Client: The target is glutathione S-transferase from Mesorhizobium: MPMITVHGRPNSSNVAKVMWTLAELGVEHRRLDVGGPFGGNKDAAYLGMNPNGLIPLLVDGPARIWESNAIVRYLGATYGAGTFWPVDAAARSLSDRWMDWGTIYLYPKVIALMTAKAPEALDKAIADVAAPCAILDGALADSRFLAGDELSIGDIPVAIHLGRLFRLAAGHLPYPNLERYFQELNARPAYRTHCLEALA

The starting antibody Fv, with its heavy chain (HC) and light chain (LC) each numbered sequentially, is: VH: QVQLQQSGAEVKKPGSSVKVSCKASGGTFSSYTISWVRQAPGQGLEWMGGITRGSGTANYAQKFQGRVTITADESTSTAYMELSSLRSEDTAVYYCAQELQELGVLEYWGKGTLVTVSS VL: SYVLTQPPSASGTPGQRVAISCSGSNSNFRRLSVHWYQQLPGAAPKLLIYSMKFRASGVPDRFSGSNSGTSASLAISRLQSEDEADYYCAAVDLLTDEYVFGGGTKVTVL

The two are predicted to dock like this:
């Protein structure tokens, strides 16, 4: 009997964070087509579980969890204690900070790349990702993943954007540690399936 | 893993049209782009256009604008490329390929369909 | 439309390094994401390198990509007889989403 249901179309980057996490943790689940062209996220039943009417929504027994980063933290704490979810709070903070940083400081700049429709807008968007990419590259100089030698919660909201980041700012990101990080992630079947093949 | 099955070889007369099919299996067709690439004998690869599922929007290379129509049928997981006003120069192998949209690459390729245009 | 230029041929002996260039205009090239495809005789193309530098799944590390201002390069180190093929660079124009192939390079292993 599947214990976890994820509501959300698979080509949403926020849904992909959850799907990638579940796959890395080896947690049994099913996914329902909800949101975008599938609709269903504005139905009364759905709004009773997530009042924002947004995707993803994770159902795990009595738990109804919305916000993709909250879901990743829930899965980490529940099923990934140890390396994915460091049990020591100070050690965990070194991963957890990247979750907020990725969503607050990286994601808007990636969106600007995705939506640029004129040469000047594209040039500006490329220039604007330099600072966050330099921060990532610096962190990865002495660390295999963002918080150490193993994949952890902080990698999820950052790494989800790397494919489109390197595609859309191609040739303008001479950050060797970030390049090595992305190439290594590409060797992970869960990352390829959910962060590259599923995203649109 | 996605597999792309293309329709069989065709022989056409100048001035006619050809419609080549590309059926995807081993995955869902709903969230990715199918591109069409041709290769004339002894020549290089030439991108013709593509269609993104979801939106149903086709994008065409400027060279083929007005002669090519790319469509998709979600219920059969099949994309189609139709090329009109055929000339002998259109003799080529026509490939379909699935774009891995997040990376902008043509990752999975069909085996190709030979279209011969002769009088 | 955009044009990518490759040398028509390149050659080497087993164990050597062969490099293939892919170039375009200054303004257009900096907006491109360049990929490399291998086409063995009689076969469909196969992705080797994407987004300038990254190897596709299953591609050995003797294939590498690099870029500079107006060009990208594919390098094949430790050349092997099975590397004899046609190699195409391709790019997506980031503003128009138009996909363009270079003319191809025939690599001969001597």
């Amino acid at each position: 009997m599947p214990m976890i249901t994820v509501h959300g179309r698979p080509n949403s980057s926020n849904v992909a964070k959850v799907m990638w996490t579940l796959a890395e943790l080896g947690v049994e689940h099913r996914r329902l087509d909800v949101g975008g062209p599938f609709g269903g996220n504005k139905d009364a039943a759905y709004l009773g579980m997530n009042p924002n009417g947004l995707i993803p929504l994770l159902v795990d027994g009595p738990a109804r969890i919305w916000e993709s980063n909250a879901i990743v933290r829930y899965l980490g704490a529940t099923y990934g204690a140890g390396t994915f979810w460091p049990v020591d709070a100070a050690a965990r903070s070194l991963s957890d900070r990247w979750m907020d940083w990725g969503t607050i400081y990286l994601y808007p700049k990636v969106i600007a790349l995705m939506t640029a429709k004129a040469p000047e807008a594209l040039d500006k968007a490329i220039a604007d990702v330099a600072a966050p990419c330099a921060i990532l590259d610096g962190a990865l100089a002495d660390s295999r993943f963002l918080a150490g030698d193993e994949l952890s919660i902080g990698d999820i909201p950052v790494a989800i954007h790397l494919g489109r980041l390197f595609r859309l700012a191609a040739g303008h990101l001479p950050y060797p540690n970030l390049e090595r990080y992305f190439q290594e992630l590409n060797a992970r079947p869960a990352y390829r399936t959910h962060c590259l093949e599923a995203l649109a | 893993q996605v597999q792309l099955q293309q329709s069989g070889a065709e022989v056409k007369k100048p001035g006619s049209s050809v419609k080549v099919s590309c059926k995807a299996s081993g995955g869902t067709f709903s969230s990715y782009t199918i591109s069409w690439v041709r290769q004339a004998p002894g020549q290089g690869l030439e991108w013709m256009g593509g269609i993104t599922r979801g939106s149903g929007t086709a994008n065409y290379a400027q060279k083929f604008q007005g002669r090519v129509t790319i469509t998709a049928d979600e219920s059969t997981s099949t994309a189609y490329m139709e090329l009109s006003s055929l000339r002998s120069e259109d003799t080529a192998v026509y490939y379909c390929a699935q774009e891995l949209q997040e990376l902008g690459v043509l990752e999975y390729w069909g085996k190709g369909t030979l279209v011969t245009v002769s009088s | 439309s955009y044009v990518l230029t490759q040398p028509p041929s390149a050659s080497g002996t087993p164990g050597q390094r062969v490099a293939i260039s892919c170039s375009g205009s200054n303004s257009n090239f900096r907006r491109l994401s360049v990929h490399w495809y291998q086409q063995l005789p009689g076969a469909a193309p196969k992705l080797l390198i994407y987004s300038m530098k990254f190897r596709a799944s299953g591609v050995p590390d003797r294939f590498s990509g690099s870029n500079s201002g107006t060009s990208a390069s594919l390098a094949i180190s430790r050349l092997q007889s099975e590397d004899e093929a046609d190699y195409y660079c391709a790019a997506v124009d980031l503003l128009t989403d138009e996909y363009v192939f270079g003319g191809g390079t025939k690599v001969t292993v001597l």

Consultant: All structures and outcomes here are computed predictions, judged at the binding interface, rather than measurements.

Client: What happens with HC L100G + LC R30K + LC S33D?

Consultant: The modelled interaction gets much weaker. In the starting design, our parent, HC L100 in CDR-H3 rests against target L196 and E197. LC R30 in CDR-L1 forms a salt bridge with target D123 and a backbone hydrogen bond to H172, while LC S33 grazes R167. Glycine gives up the hydrophobic side chain, but the mutant has no reliable pose, so the cause is uncertain.

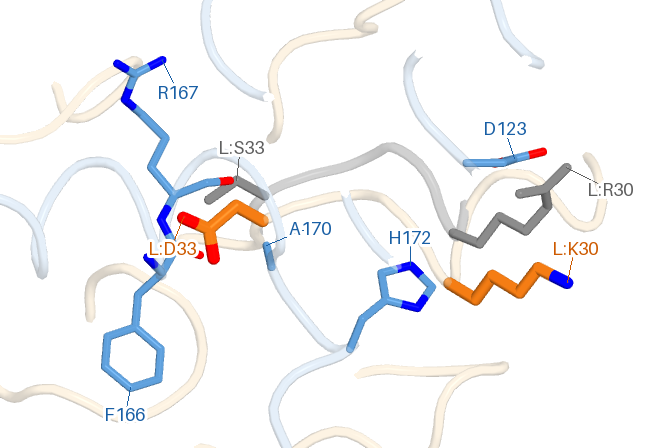
LC R30K + LC S33D superimposed near target D123, R167 and H172, with old side chains gray, new ones orange and target residues blue. Here and below, any dashes link polar atoms that lie close in one sampled model; a bond that most other predictions lack is treated as absent in the text.

Client: And HC S31G + HC L103V + LC F54L?

Consultant: It underperforms badly in silico. HC L103 in CDR-H3 lies against target G163 and L196, whereas the shorter valine only skims the surface. In CDR-L2, LC L54 keeps the phenylalanine's partners, target F166, E179, F182 and Q183, without an aromatic ring. HC G31 in CDR-H1 hardly reaches the target. Poorer hydrophobic filling is a plausible cause.

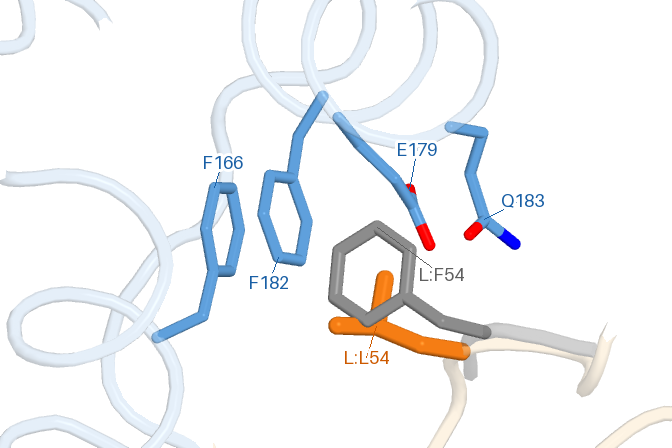
LC F54L beside target F166, E179, F182 and Q183.

Client: How about HC L100I + HC Q101N + LC M52N?

Consultant: By the model, this mutant is far less likely to bind. HC I100 keeps the leucine's contacts, but HC N101 loses the glutamine's backbone hydrogen bond to target R167. LC N52 in CDR-L2 only brushes target A170 and G171, where methionine packs. The pose also shifts, so the damage may extend beyond any single contact.

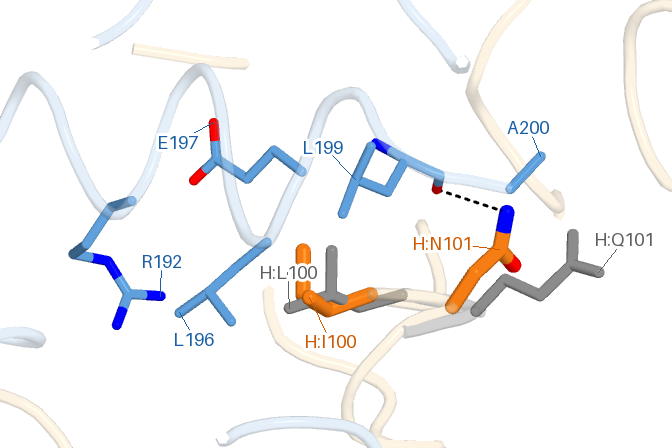
HC Q101N + HC L100I near target L196, E197 and A200.

Client: What does HC S55D + LC L95F do?

Consultant: The modelled interaction gets stronger, and this mutant becomes the parent. HC position 55 in CDR-H2 has no lasting target contact before or after. In CDR-L3, LC L95 touches target A118 and P119, and F95 touches only P119. Aromatic rings often sit well on proline, but some packing disappears elsewhere, and the contacts don't really explain the gain.

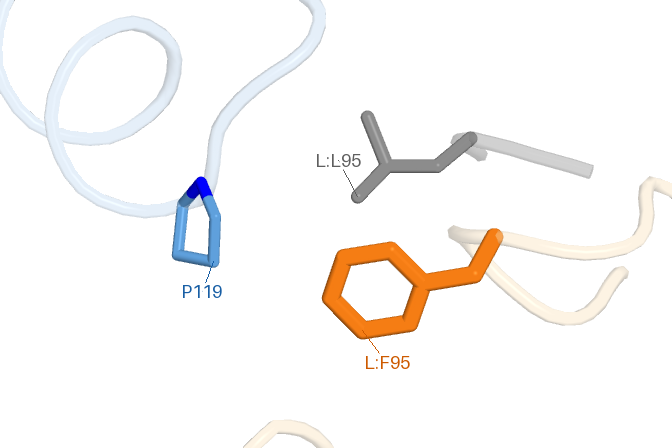
LC L95F superimposed beside target P119.

Client: What about LC R30E + LC S33F?

Consultant: This one falls far below the parent in silico, with no dependable pose. LC E30 would replace the salt bridge to target D123 with like charges. LC S33 now lies against target R167 and hydrogen-bonds to its backbone, where phenylalanine offers no hydroxyl and may be too bulky.

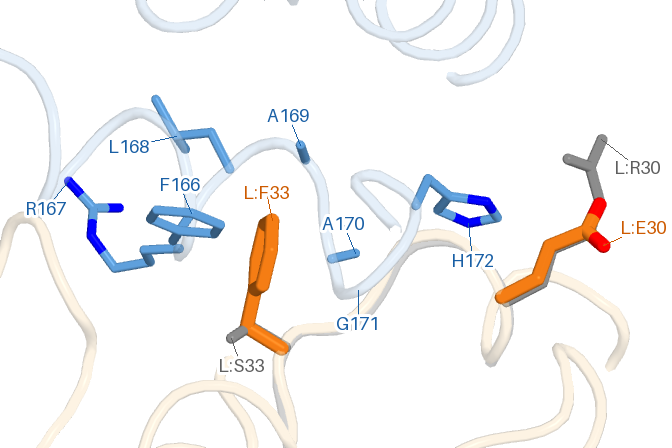
LC S33F + LC R30E superimposed near target R167, A170 and H172.

Client: And LC R30K + LC R31S + LC S33D?

Consultant: Binding is far less likely, by the model, and the pose is unresolved. In the parent, LC R30 and R31 both pair with target D123, and R31 also covers P119 and L122. Lysine keeps the charge at 30, but serine at 31 gives up both charge and reach. Aspartate at 33 may also suit the backbone oxygen of target R167 poorly.

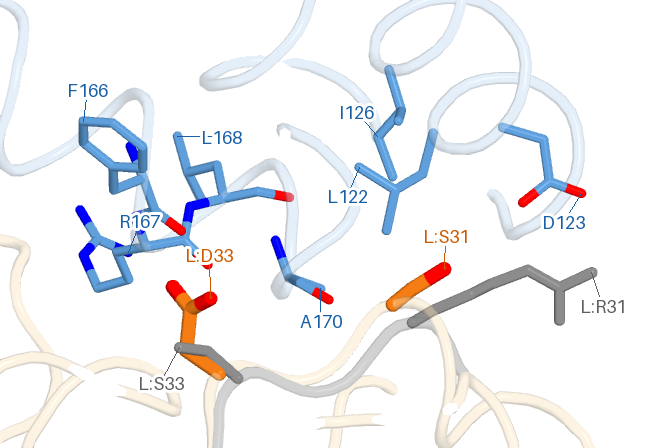
LC R31S + LC S33D superimposed near target L122, D123 and R167.

Client: How does HC L100F + HC L103N + LC N28M fare?

Consultant: It heavily underperforms in silico. The parent's HC L100 packs against target E197 and HC L103 against G163 and L196, while LC N28 in CDR-L1 scarcely meets P119. Polar asparagine seems a poor match for the nonpolar site at 103, though without a trustworthy pose that remains an inference.

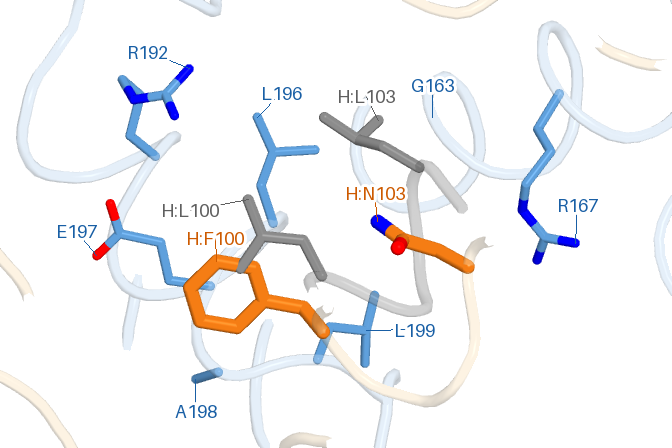
HC L103N + HC L100F superimposed near target G163, L196 and E197.

Client: What comes of HC G54E + HC L100S + LC F95L?

Consultant: The modelled interaction weakens sharply. HC S100 loses the leucine's packing on target E197, and the salt bridge from HC E107 to target R192 disappears. HC position 54 in CDR-H2 stays marginal, near target P37. LC L95 touches more residues than phenylalanine, adding target A118 and L122, but that apparently cannot offset the losses around CDR-H3.

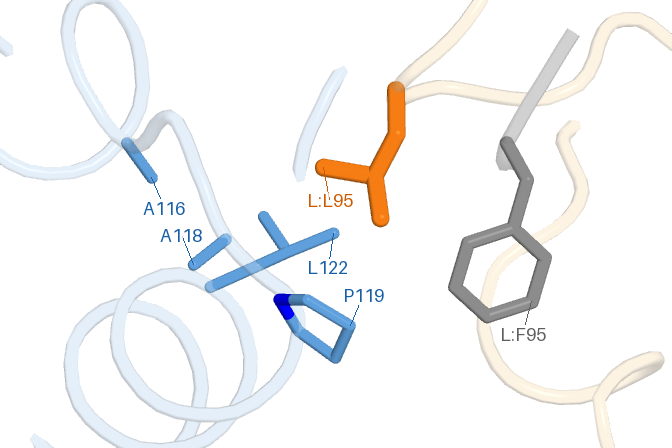
LC F95L superimposed beside target A118, P119 and L122.

Client: And HC L103I + LC S51A + LC K53V?

Consultant: The model makes it much less likely to bind. HC I103 trades target G163 for F182, and neighbouring HC E102 loses its hydrogen bond to the backbone of target R164. In CDR-L2, LC A51 gains packing on target F166, but LC V53 cannot form the lysine's salt bridge with E179. Both leucine's shape and lysine's charge may matter.

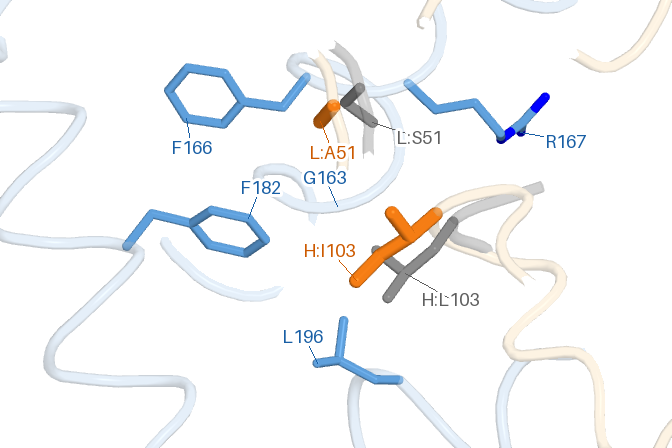
HC L103I + LC S51A near target G163, F166, F182 and L196.

Client: What about HC S31R + LC R31P?

Consultant: It underperforms the parent in silico. HC R31 reaches target N11, whereas serine only grazes E197. LC P31, however, abandons the arginine's contacts with target P119, L122 and D123, and LC R30 loses its bond to H172. LC L32 moves onto target L122 and I126, perhaps compensating in part.

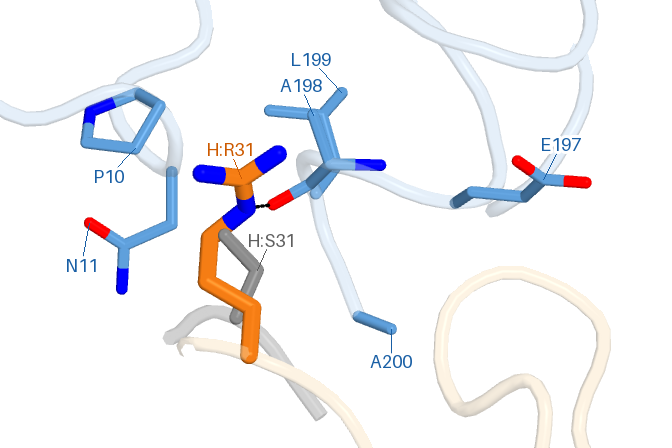
HC S31R near target P10, N11 and E197.

Client: How about HC Q101F + LC R30S + LC Y50T?

Consultant: The modelled interaction is much weaker, and no credible pose emerges. In the parent, HC Q101 makes a backbone hydrogen bond to target R167, LC R30 pairs with D123, and framework residue LC Y50 packs against F182 and hydrogen-bonds to N186. Serine and threonine are probably too short to replace those LC contacts, but blame can't be divided.

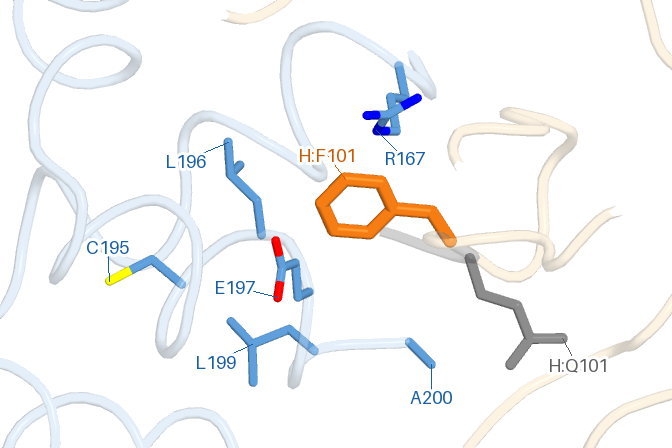
HC Q101F near target R167, L196 and E197.

Client: And HC E102Y + HC G104E + LC L32M?

Consultant: It performs about level in silico, so the parent stays. In CDR-H3, HC Y102 gives up the glutamate's salt bridge with target R164 but hydrogen-bonds to the backbone of I160, L162 and G163. HC E104 adds a salt bridge with target R167, which glycine barely reaches. LC position 32 stays peripheral. The gains and losses may cancel.

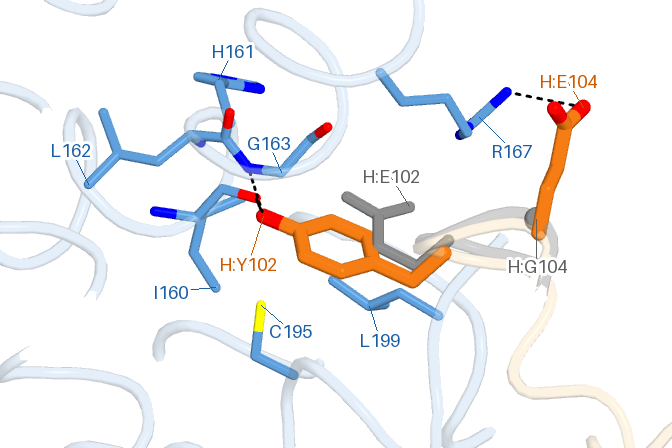
HC E102Y + HC G104E near target I160, L162, G163 and R167.

Client: What does HC G54D + HC L103R + LC F95H give?

Consultant: A mutant far less likely to bind, by the model, with no convincing pose. HC G54 is marginal in the parent, and LC F95 rests on target P119. My suspicion falls on HC R103, which would put a long, charged side chain where leucine meets target G163 and L196, close to R167.

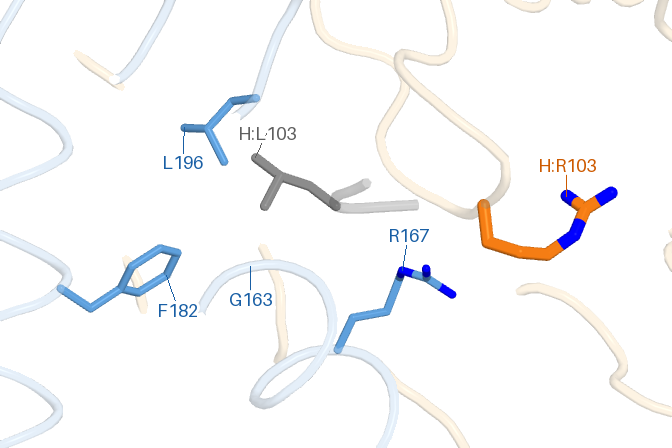
HC L103R superimposed near target G163, R167, F182 and L196.

Client: What about HC E102A + LC S33A + LC M52N?

Consultant: This mutant outperforms in silico and becomes the parent. HC A102 loses the salt bridge with target R164, yet keeps its backbone bond to R167 and gains backbone-to-backbone hydrogen bonds with L196 and L199. HC Q101 also bonds to the backbone of target L196 and E197, so alanine may let the loop settle closer. LC A33 still touches target R167, without serine's hydrogen bond, and LC N52 only skims A170. No edit can be credited alone.

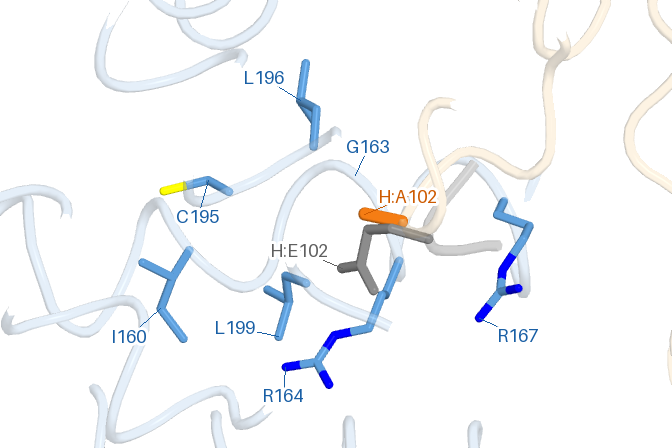
HC E102A near target G163, R164, L196 and L199.

Client: And HC Q101N + HC A102E + LC F95L?

Consultant: The modelled interaction gets far weaker. HC E102 restores the salt bridge with target R164 but loses the backbone bond to L199. The shorter HC N101 drops the glutamine's hydrogen bonds to target L196, E197 and A198. LC L95 barely reaches target K117, where phenylalanine covers K117 through P119. The salt bridge seems a poor exchange for those contacts.

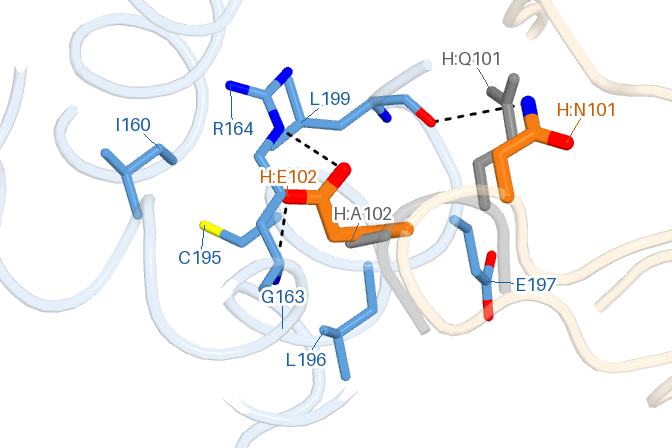
HC A102E + HC Q101N near target R164, L196, E197 and L199.

Client: How does HC T33A + LC R31Y + LC A33T do?

Consultant: It is more likely to bind, by the model, and is carried forward. LC Y31 replaces the arginine's salt bridge to target D123 with a hydrogen bond, bonds to the backbone of P119, and extends the packing to I126. LC T33 regains a hydrogen bond to the backbone of target R167 and adds contact with A170. HC A33 in CDR-H1 only grazes target E197, where threonine makes no lasting contact, while HC Q98 gains a hydrogen bond to E197. Combining packing with hydrogen bonding plausibly helps.

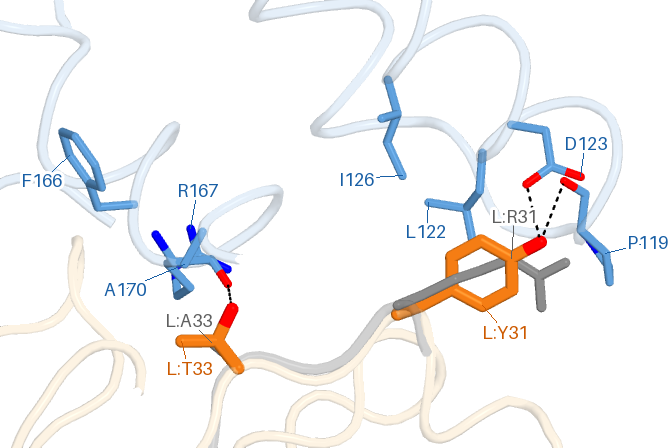
LC R31Y + LC A33T near target P119, D123, I126 and R167.

Client: Which design is best overall?

Consultant: That one, which far outperforms the start in silico and has a confidently predicted interface. It carries HC T33A + HC S55D + HC E102A + LC R31Y + LC S33T + LC M52N + LC L95F: VH: QVQLQQSGAEVKKPGSSVKVSCKASGGTFSSYAISWVRQAPGQGLEWMGGITRGDGTANYAQKFQGRVTITADESTSTAYMELSSLRSEDTAVYYCAQELQALGVLEYWGKGTLVTVSS VL: SYVLTQPPSASGTPGQRVAISCSGSNSNFRYLTVHWYQQLPGAAPKLLIYSNKFRASGVPDRFSGSNSGTSASLAISRLQSEDEADYYCAAVDLFTDEYVFGGGTKVTVL

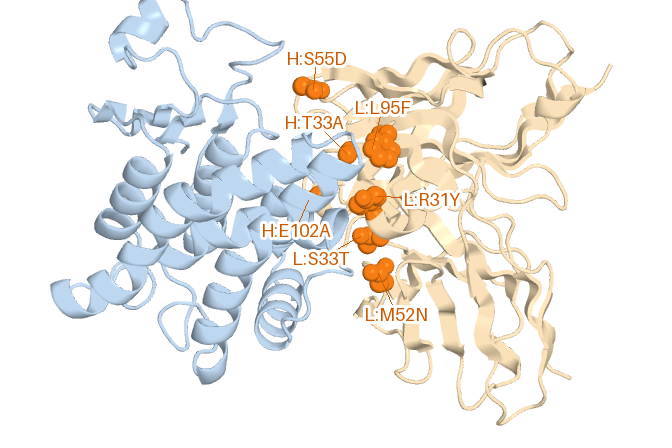
The final complex, with the target pale blue, the binder pale orange and side chains that differ from the start as orange spheres.

Client: So what does this target want from a binder?

Consultant: The predictions favor a CDR-H3 fitted closely against target G163 and L196 through L199. That means leucines at HC 100 and 103 for packing, glutamine at HC 101 for hydrogen bonds, and alanine at HC 102, where backbone contact appears to matter more than charge.

On the light chain, they favor tyrosine at LC 31 along target P119 to I126, a small residue such as threonine at LC 33 beside R167, and phenylalanine at LC 95 near K117. LC Y50 and F54 provide aromatic side chains around target F166, F182 and N186. The retained salt bridges join LC R30 to target D123, LC K53 to E179, and HC E107 to R192.

They disfavor replacing HC L100, HC Q101, HC L103 or LC R30, even conservatively, and putting aspartate or phenylalanine at LC 33. Because the edits always come in groups, these preferences are inferences, and real binding remains unknown.